The target was a pyridoxamine 5'-phosphate oxidase-like protein from Streptosporangiales.

Target sequence: MKAEKDDPRSISREQSLALAASVPIGRVVYTDQALPAVIPMNFVLDGDEVVIHIESGSTLAAAIPNAVVAFQVDDFDSDTTTGWTVTITGQARLVDGGEERTRLARLPLRPWVPTKNGRFIRIPARHVAGHRLGPARTDTLDEVVAQGQMP

Starting nanobody: EVQLVESGGGLVQPGGSLRLSCAASGRILRSTTMAWYRQAPGKGRELVAGIIGGTTINYADSVKGRFTISRDNAKNTLYLQMNSLRPEDTAVYYCAATNDVDVSVSSPNEDDYDYWGQGTLVTVSS

Computed backbone of the complex, before any changes:
């Protein structure tokens, strides 16, 4: 597989997953009857897979198993004007039970509404795209030098 | 503006334990790397452990299984629990941090870190 040309704002797969694991909430992006839909969710990153816990019988539970979805995560600090965004794309799979369900139940997922009948969905990180947000330190220095001033 | 202050160093016998703390002041993003480095007398600084957020962690091979890094983002504090200490763990231990989201937990390059503490001495001897 050929590597894409490095974008100075792009973040490697490994670092992107590490950043995504550092926050508790992202968004499932999926197709619902040919229309885009976005739902915020608590999640954890279990290895290279997004794990979410959704209510059985929900519209989301009907729409996403076996579908290709995206899961988007970000964090931005407006005071420092720095942050990042990560999009994880993969085929969502329902966890059927057994030992895997038991192990996932121990993960620190904190759903907004506790449910006794929830289902776990795994989204393998087939594709990961990460980007930094805001100016880099070198970009700031380059702007100062181009203006003929030092700060 | 960011200041890092280590504490918890001291003298301990081989096989003993210590817990280091690093209190950070100023703005450190919770999603960026913090790390412990150490420097033995007459040697260069070496990475001991790194952490992003509270969950993505790397350890130097020499400390795996004996040391545990953790981070309390609410208190802006980094910890290193050191167990089964050996004489070769004797060093000044430094806390390091960056606000560059591209710095990996496994980066060996100390120039990637913008902020450094003054260090805390750990001595392991009989």
């Amino acid at each position: 597989m050929k590597a894409e040309k490095d974008d100075p704002r792009s973040i490697s797969r490994e670092q992107s997953l590490a950043l995504a694991a550092s926050v508790p909430i992202g968004r499932v992006v999926y197709t619902d009857q040919a229309l885009p839909a976005v739902i915020p969710m608590n999640f954890v990153l279990d290895g290279d897979e997004v794990v979410i816990h959704i209510e059985s019988g929900s519209t989301l539970a009907a729409a996403i198993p076996n579908a290709v979805v995206a899961f988007q995560v970000d964090d931005f600090d407006s005071d420092t004007t720095t942050g990042w965004t990560v999009t994880i794309t993969g085929q969502a799979r329902l966890v059927d039970g057994g030992e895997e369900r038991t192990r996932l139940a121990r993960l620190p997922l904190r759903p907004w509404v506790p449910t006794k009948n929830g289902r776990f969905i795994r989204i393998p990180a087939r594709h990961v795209a990460g980007h930094r947000l805001g100016p880099a330190r070198t970009d700031t220095l380059d702007e100062v030098v181009a203006q003929g001033q030092m700060p | 503006e960011v200041q890092l202050v280590e504490s918890g160093g001291g003298l301990v016998q081989p096989g003993g334990s210590l817990r280091l703390s690093c209190a950070a002041s100023g703005r450190i993003l919770r999603s960026t790397t913090m790390a412990w480095y150490r420097q033995a007398p007459g040697k260069g600084r070496e990475l001991v452990a790194g952490i992003i957020g509270g969950t993505t962690i790397n350890y130097a091979d020499s400390v795996k299984g004996r040391f545990t890094i953790s981070r309390d983002n609410a208190k802006n504090t980094l910890y290193l629990q050191m167990n089964s200490l050996r004489p070769e763990d004797t060093a000044v231990y430094y806390c390091a941090a960056t606000n560059d989201v591209d710095v990996s937990v496994s980066s060996p390059n100390e120039d990637d870190y913008d902020y450094w503490g003054q260090g805390t001495l750990v001595t392991v001897s009989s």

All structures and binding effects were computed rather than measured.

The first variant changed R to N at position 27 and S to H at position 31, both in the binder's CDR1. R27 had lain against target T80 and formed a salt bridge with D79, while S31 had hydrogen-bonded to target D75 and W84. The pair weakened predicted affinity relative to the starting design. No reliable complex emerged, perhaps because a charge pair was lost or histidine crowded the serine's site.

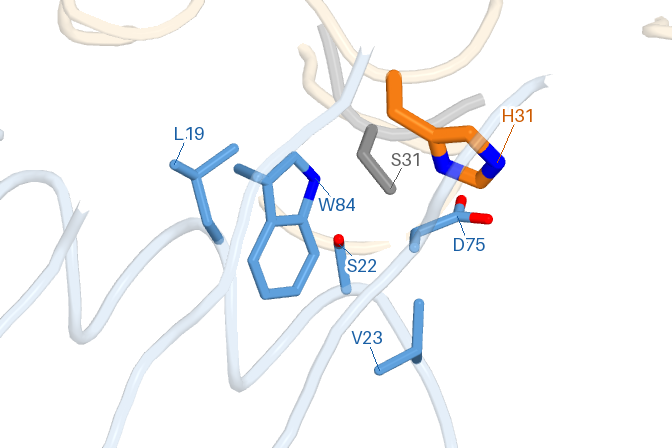
S to H at position 31 near target D75 and W84, with the old side chain gray, the new one orange and target residues blue. Throughout, dashed lines are the polar contacts of just the one model drawn; the text follows the consensus of the predictions, so the two can differ.

Next came R to S at position 30 in CDR1 and T to N at position 56 in CDR2. R30 had formed a salt bridge with target D75, and T56 had rested on target A18. Predicted binding fell below that of the incumbent, still the starting design. The binder's placement was uncertain, and either substitution could have been responsible.

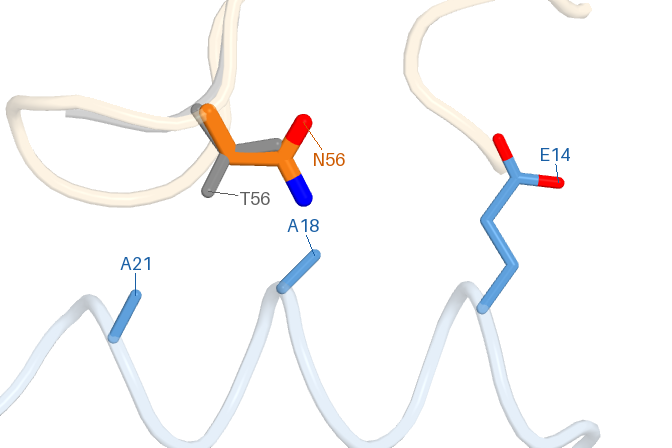
T to N at position 56, overlaid on the earlier pose near target E14, A18 and A21.

L to E at position 29 and T to I at position 56 replaced residues touching target T82 and A18, respectively. Built into the incumbent, they loosened modelled binding. No dependable contacts could be read, though glutamate may have been unwelcome near target D77.

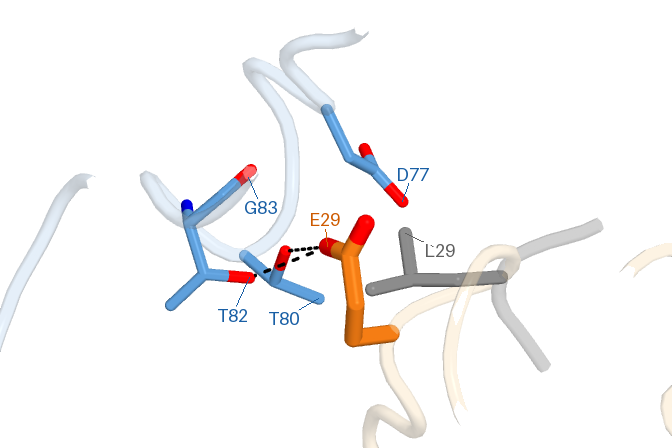
L to E at position 29, beside target D77, T80 and T82.

R to Y at position 27, tried alone, replaced the arginine that met target D79 and T80. The variant showed a large loss in predicted affinity. It lacked a credible pose, suggesting that an aromatic ring could not stand in for a positive charge beside this acidic stretch.

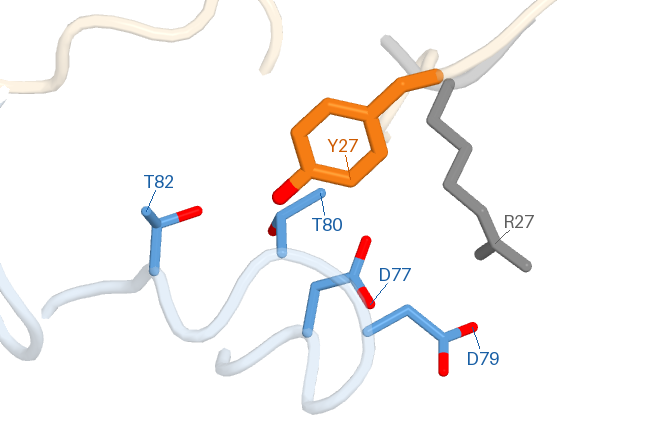
R to Y at position 27, overlaid on the earlier pose near target D77, D79 and T80.

In CDR3, N to F at position 99 was paired with S to P at position 104. N99 had no steady partner, and S104 only grazed target Q15. The predicted effect on binding was favorable, and the variant became the incumbent. Neither new residue added a contact, but binder R27 gained a salt bridge to target D77, binder S31 packed against target D75, and binder D111 made a backbone hydrogen bond to target R137. The pair may have acted indirectly by shaping the loop.

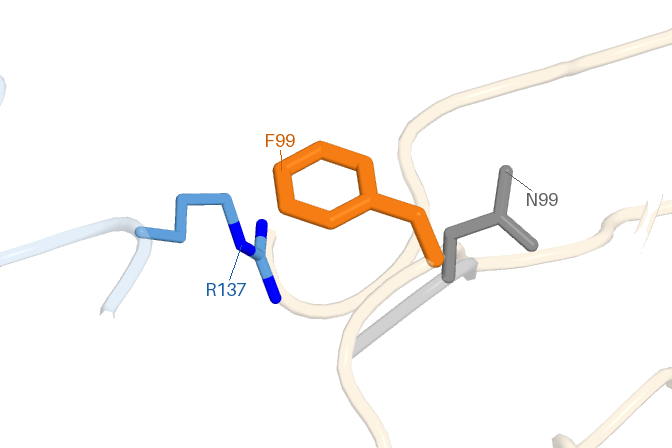
N to F at position 99, shown with target R137.

I to P at position 52 and D to S at position 100 followed. I52 had leaned on target A18, and D100 had paired with target R132. Together they greatly weakened predicted affinity, and the binder could not be placed with confidence. Proline may have distorted CDR2, or CDR3 may have needed its negative charge.

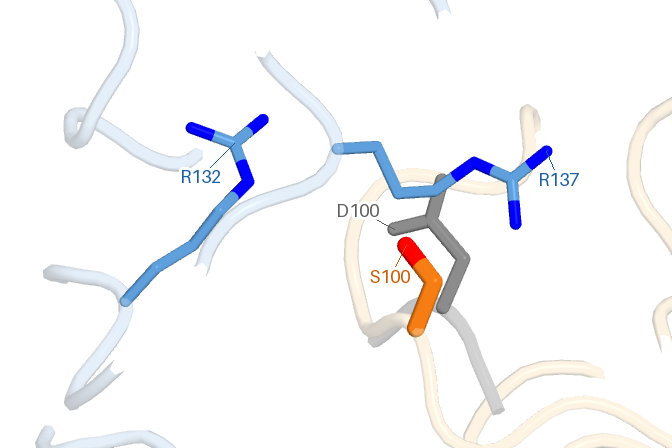
D to S at position 100, near target R132 and R137.

Another variant combined S to M at position 31 with D to L at position 114. S31 had packed against and hydrogen-bonded to target D75 and W84, while D114, in CDR3, had a salt bridge to target R137. Computed binding lay far below the incumbent's. No trustworthy arrangement was found, plausibly because hydrophobic side chains could not reproduce those polar interactions.

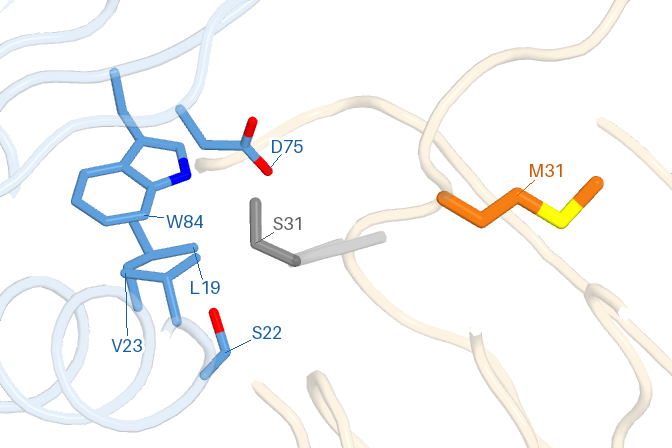
S to M at position 31, overlaid on the earlier pose near target D75 and W84.

L to R at position 29 replaced a leucine that by then lay along target strand residues D75, F76 and D77. Introduced into the incumbent, it tightened predicted binding and was kept. R29 still packed against target D75 and D77 and added a salt bridge to D75. This charge match apparently outweighed the loss of binder S31's packing on that aspartate and binder T55's hydrogen bond to the backbone of target A21.

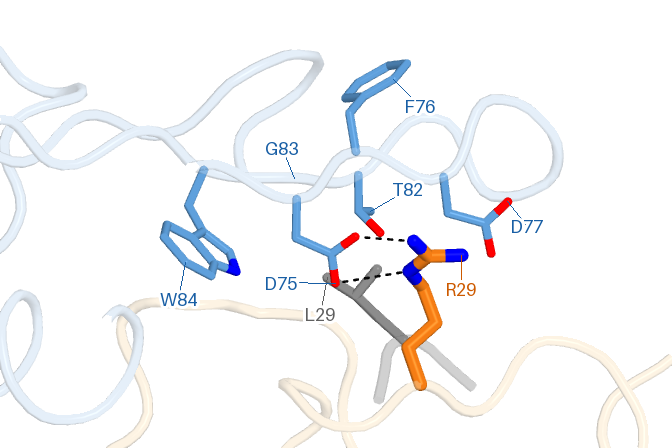
L to R at position 29, beside target D75, F76 and D77.

V to P at position 101 came with Y to W at position 113, both in CDR3. V101 had contacted target I11, W84 and R132, with a backbone hydrogen bond to Q15, while Y113 had no stable partner. The result was a loss in computed affinity. P101 kept those contacts and added target L19, and W113 brushed target R137. Binder S31 regained its packing on target D75, but binder R27 lost its packing on target T80. These contacts did not clearly explain the decline.

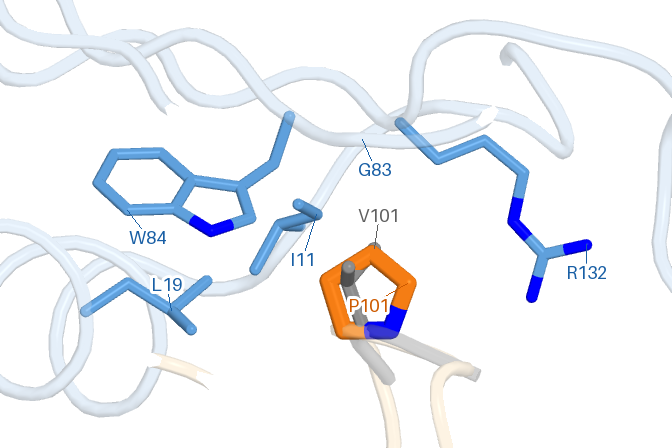
V to P at position 101, among target I11, L19, W84 and R132.

I to S at position 52 and V to T at position 101 altered the residue resting on target A18 and the one lodged among target I11, W84 and R132. The predicted effect was strongly detrimental. No convincing complex formed, possibly because both substitutions put hydroxyl groups against largely nonpolar surfaces.

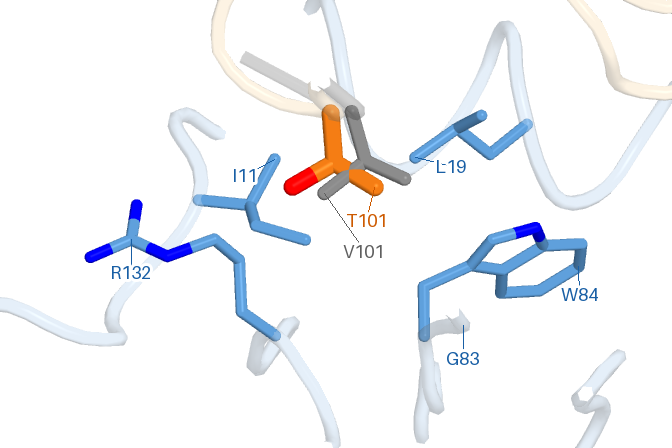
V to T at position 101, overlaid on the earlier pose among target I11, L19, W84 and R132.

P to H at position 104 replaced the proline that skimmed target Q15. It weakened predicted affinity, even though H104 packed against target E14 and Q15 and hydrogen-bonded to E14. Proline's restraint on the loop may have been worth more than the added contacts.

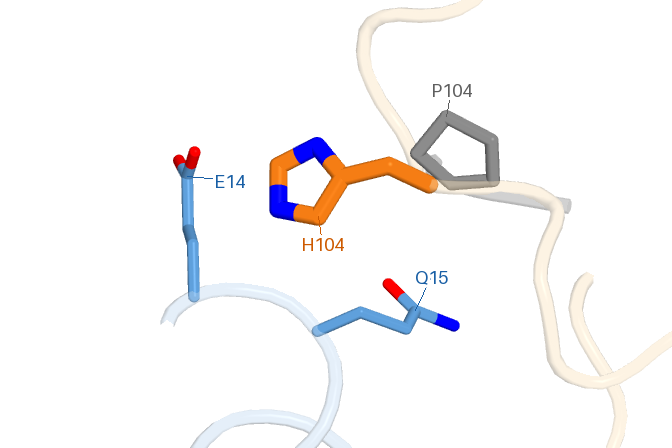
P to H at position 104, beside target E14 and Q15.

R to S at position 29 was tested with F to S at position 99. R29 had engaged target D75 and D77, whereas F99 had no lasting target contact. The prediction put this variant far below the incumbent. S29 touched target T80 and hydrogen-bonded to T82, and S99 hydrogen-bonded to target R137. Binder R30 and D102 picked up target D75 and I11, respectively, but binder S31 and I52 lost their packing on target W84 and A18. The binder seemed to have shifted into a poorer fit.

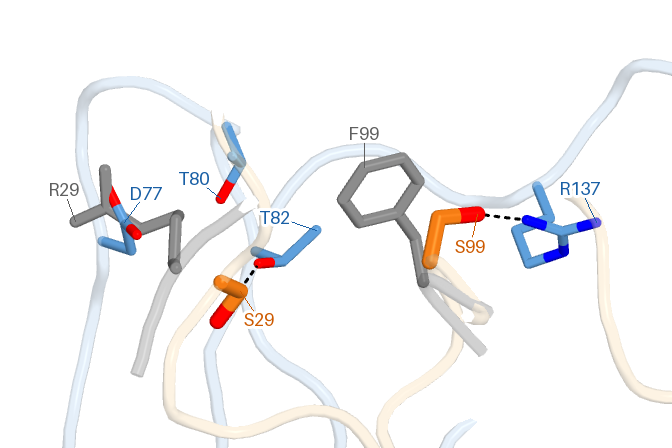
R to S at position 29 and F to S at position 99, with the old binder overlaid on the new pose near target D77, T80, T82 and R137.

In CDR2, I to L at position 52 accompanied G to T at position 54. I52 had touched only target A18, and G54 had no regular partner. Added to the incumbent, the pair tightened modelled binding and was carried forward. L52 spanned A18, L19 and S22 on the target helix, while T54 made no steady contact. Binder S31 and V101 also gained packing on target D75 and L19, respectively. Leucine's shape probably suited the helix better, although neither substitution was tested alone.

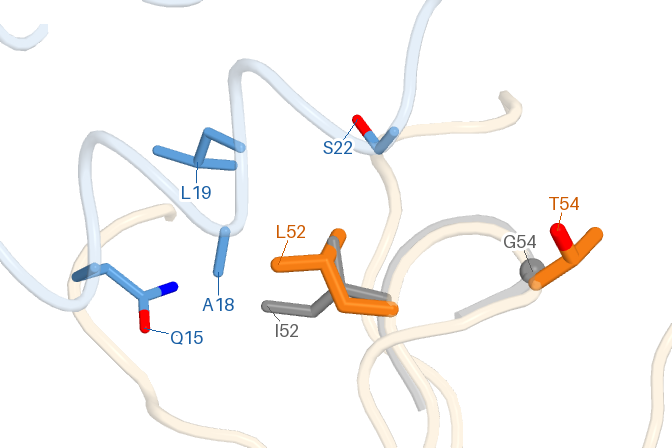
I to L at position 52 and G to T at position 54, near target A18, L19 and S22.

V to P at position 101 was then tried by itself. The valine had touched target I11, L19, W84 and R132 and made a backbone hydrogen bond to Q15. The variant showed essentially no change in predicted affinity and was not adopted. Proline kept every contact, so either compact nonpolar residue seemed to fit. This hinted that W113 had caused the earlier paired loss, though the background differed.

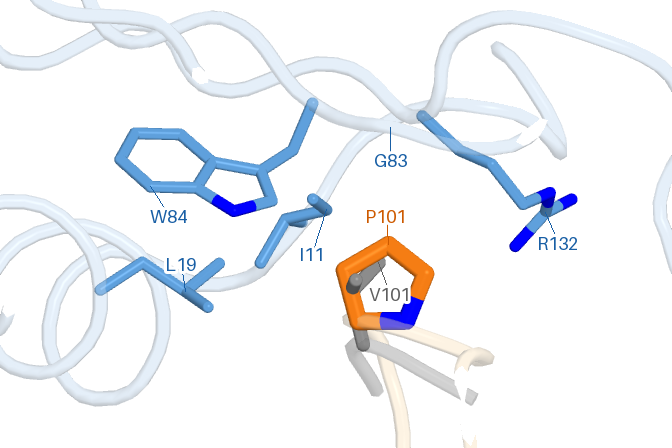
V to P at position 101, with target I11, L19, W84 and R132.

P to T at position 108 changed a CDR3 residue with no persistent target contact. Its computed effect on binding was about neutral, and proline stayed. Threonine found no partner either, consistent with a position outside the interface.

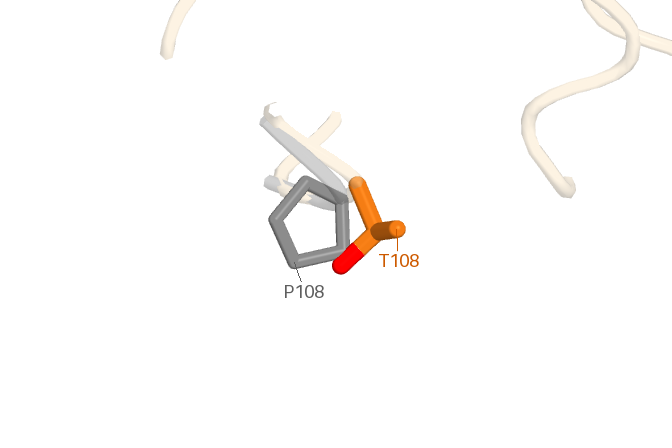
P to T at position 108, with no target residue close enough to draw.

T to N at position 56, on its own, replaced the threonine resting on target A18. It left predicted affinity about where it was, and the incumbent stood. N56 only grazed that alanine, and binder D112 lost a backbone hydrogen bond to target R137, apparently at little cost. The earlier loss with N56 may therefore have come from its partner S30, albeit in a different background.

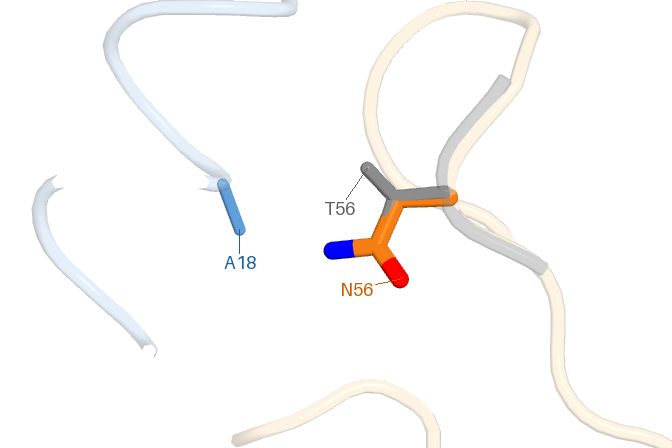
T to N at position 56, beside target A18.

The best design overall carried L to R at position 29, I to L at position 52, G to T at position 54, N to F at position 99 and S to P at position 104. Its predicted binding was far better than the starting design's, with moderate confidence in the modelled interface.

Final sequence: EVQLVESGGGLVQPGGSLRLSCAASGRIRRSTTMAWYRQAPGKGRELVAGILGTTTINYADSVKGRFTISRDNAKNTLYLQMNSLRPEDTAVYYCAATFDVDVPVSSPNEDDYDYWGQGTLVTVSS

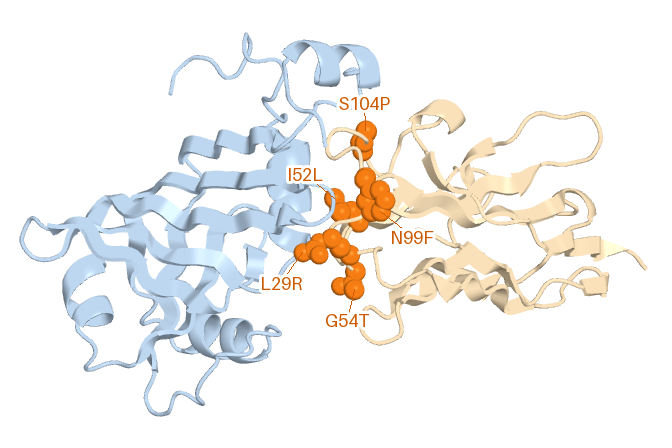
The final complex, with the target pale blue, the binder pale orange and side chains that differ from the start as orange spheres.

The predictions favored a binder that matched two oppositely charged regions of the target and covered its nonpolar surface. In CDR1, that meant arginine at position 29 against target D75 and a small hydrogen-bonding serine at 31 against target D75 and W84. Binder R27 mattered early, although it was not among the final contacts. In CDR3, aspartates at 100 and 114 paired with target R137, and another at 102 with target R132. The preferred nonpolar residues were leucine at 52, along the target helix, and valine or proline at 101, among target I11, L19 and W84. Binder positions 101 and 103 held target Q15 through backbone hydrogen bonds, with binder F99 and P104 possibly supporting the loop.

The predictions disfavored variants that removed salt bridges, enlarged position 31 or made positions 52 and 101 polar, though most of that evidence came from paired substitutions. They also argued against trading P104 for histidine, despite the extra contacts it made.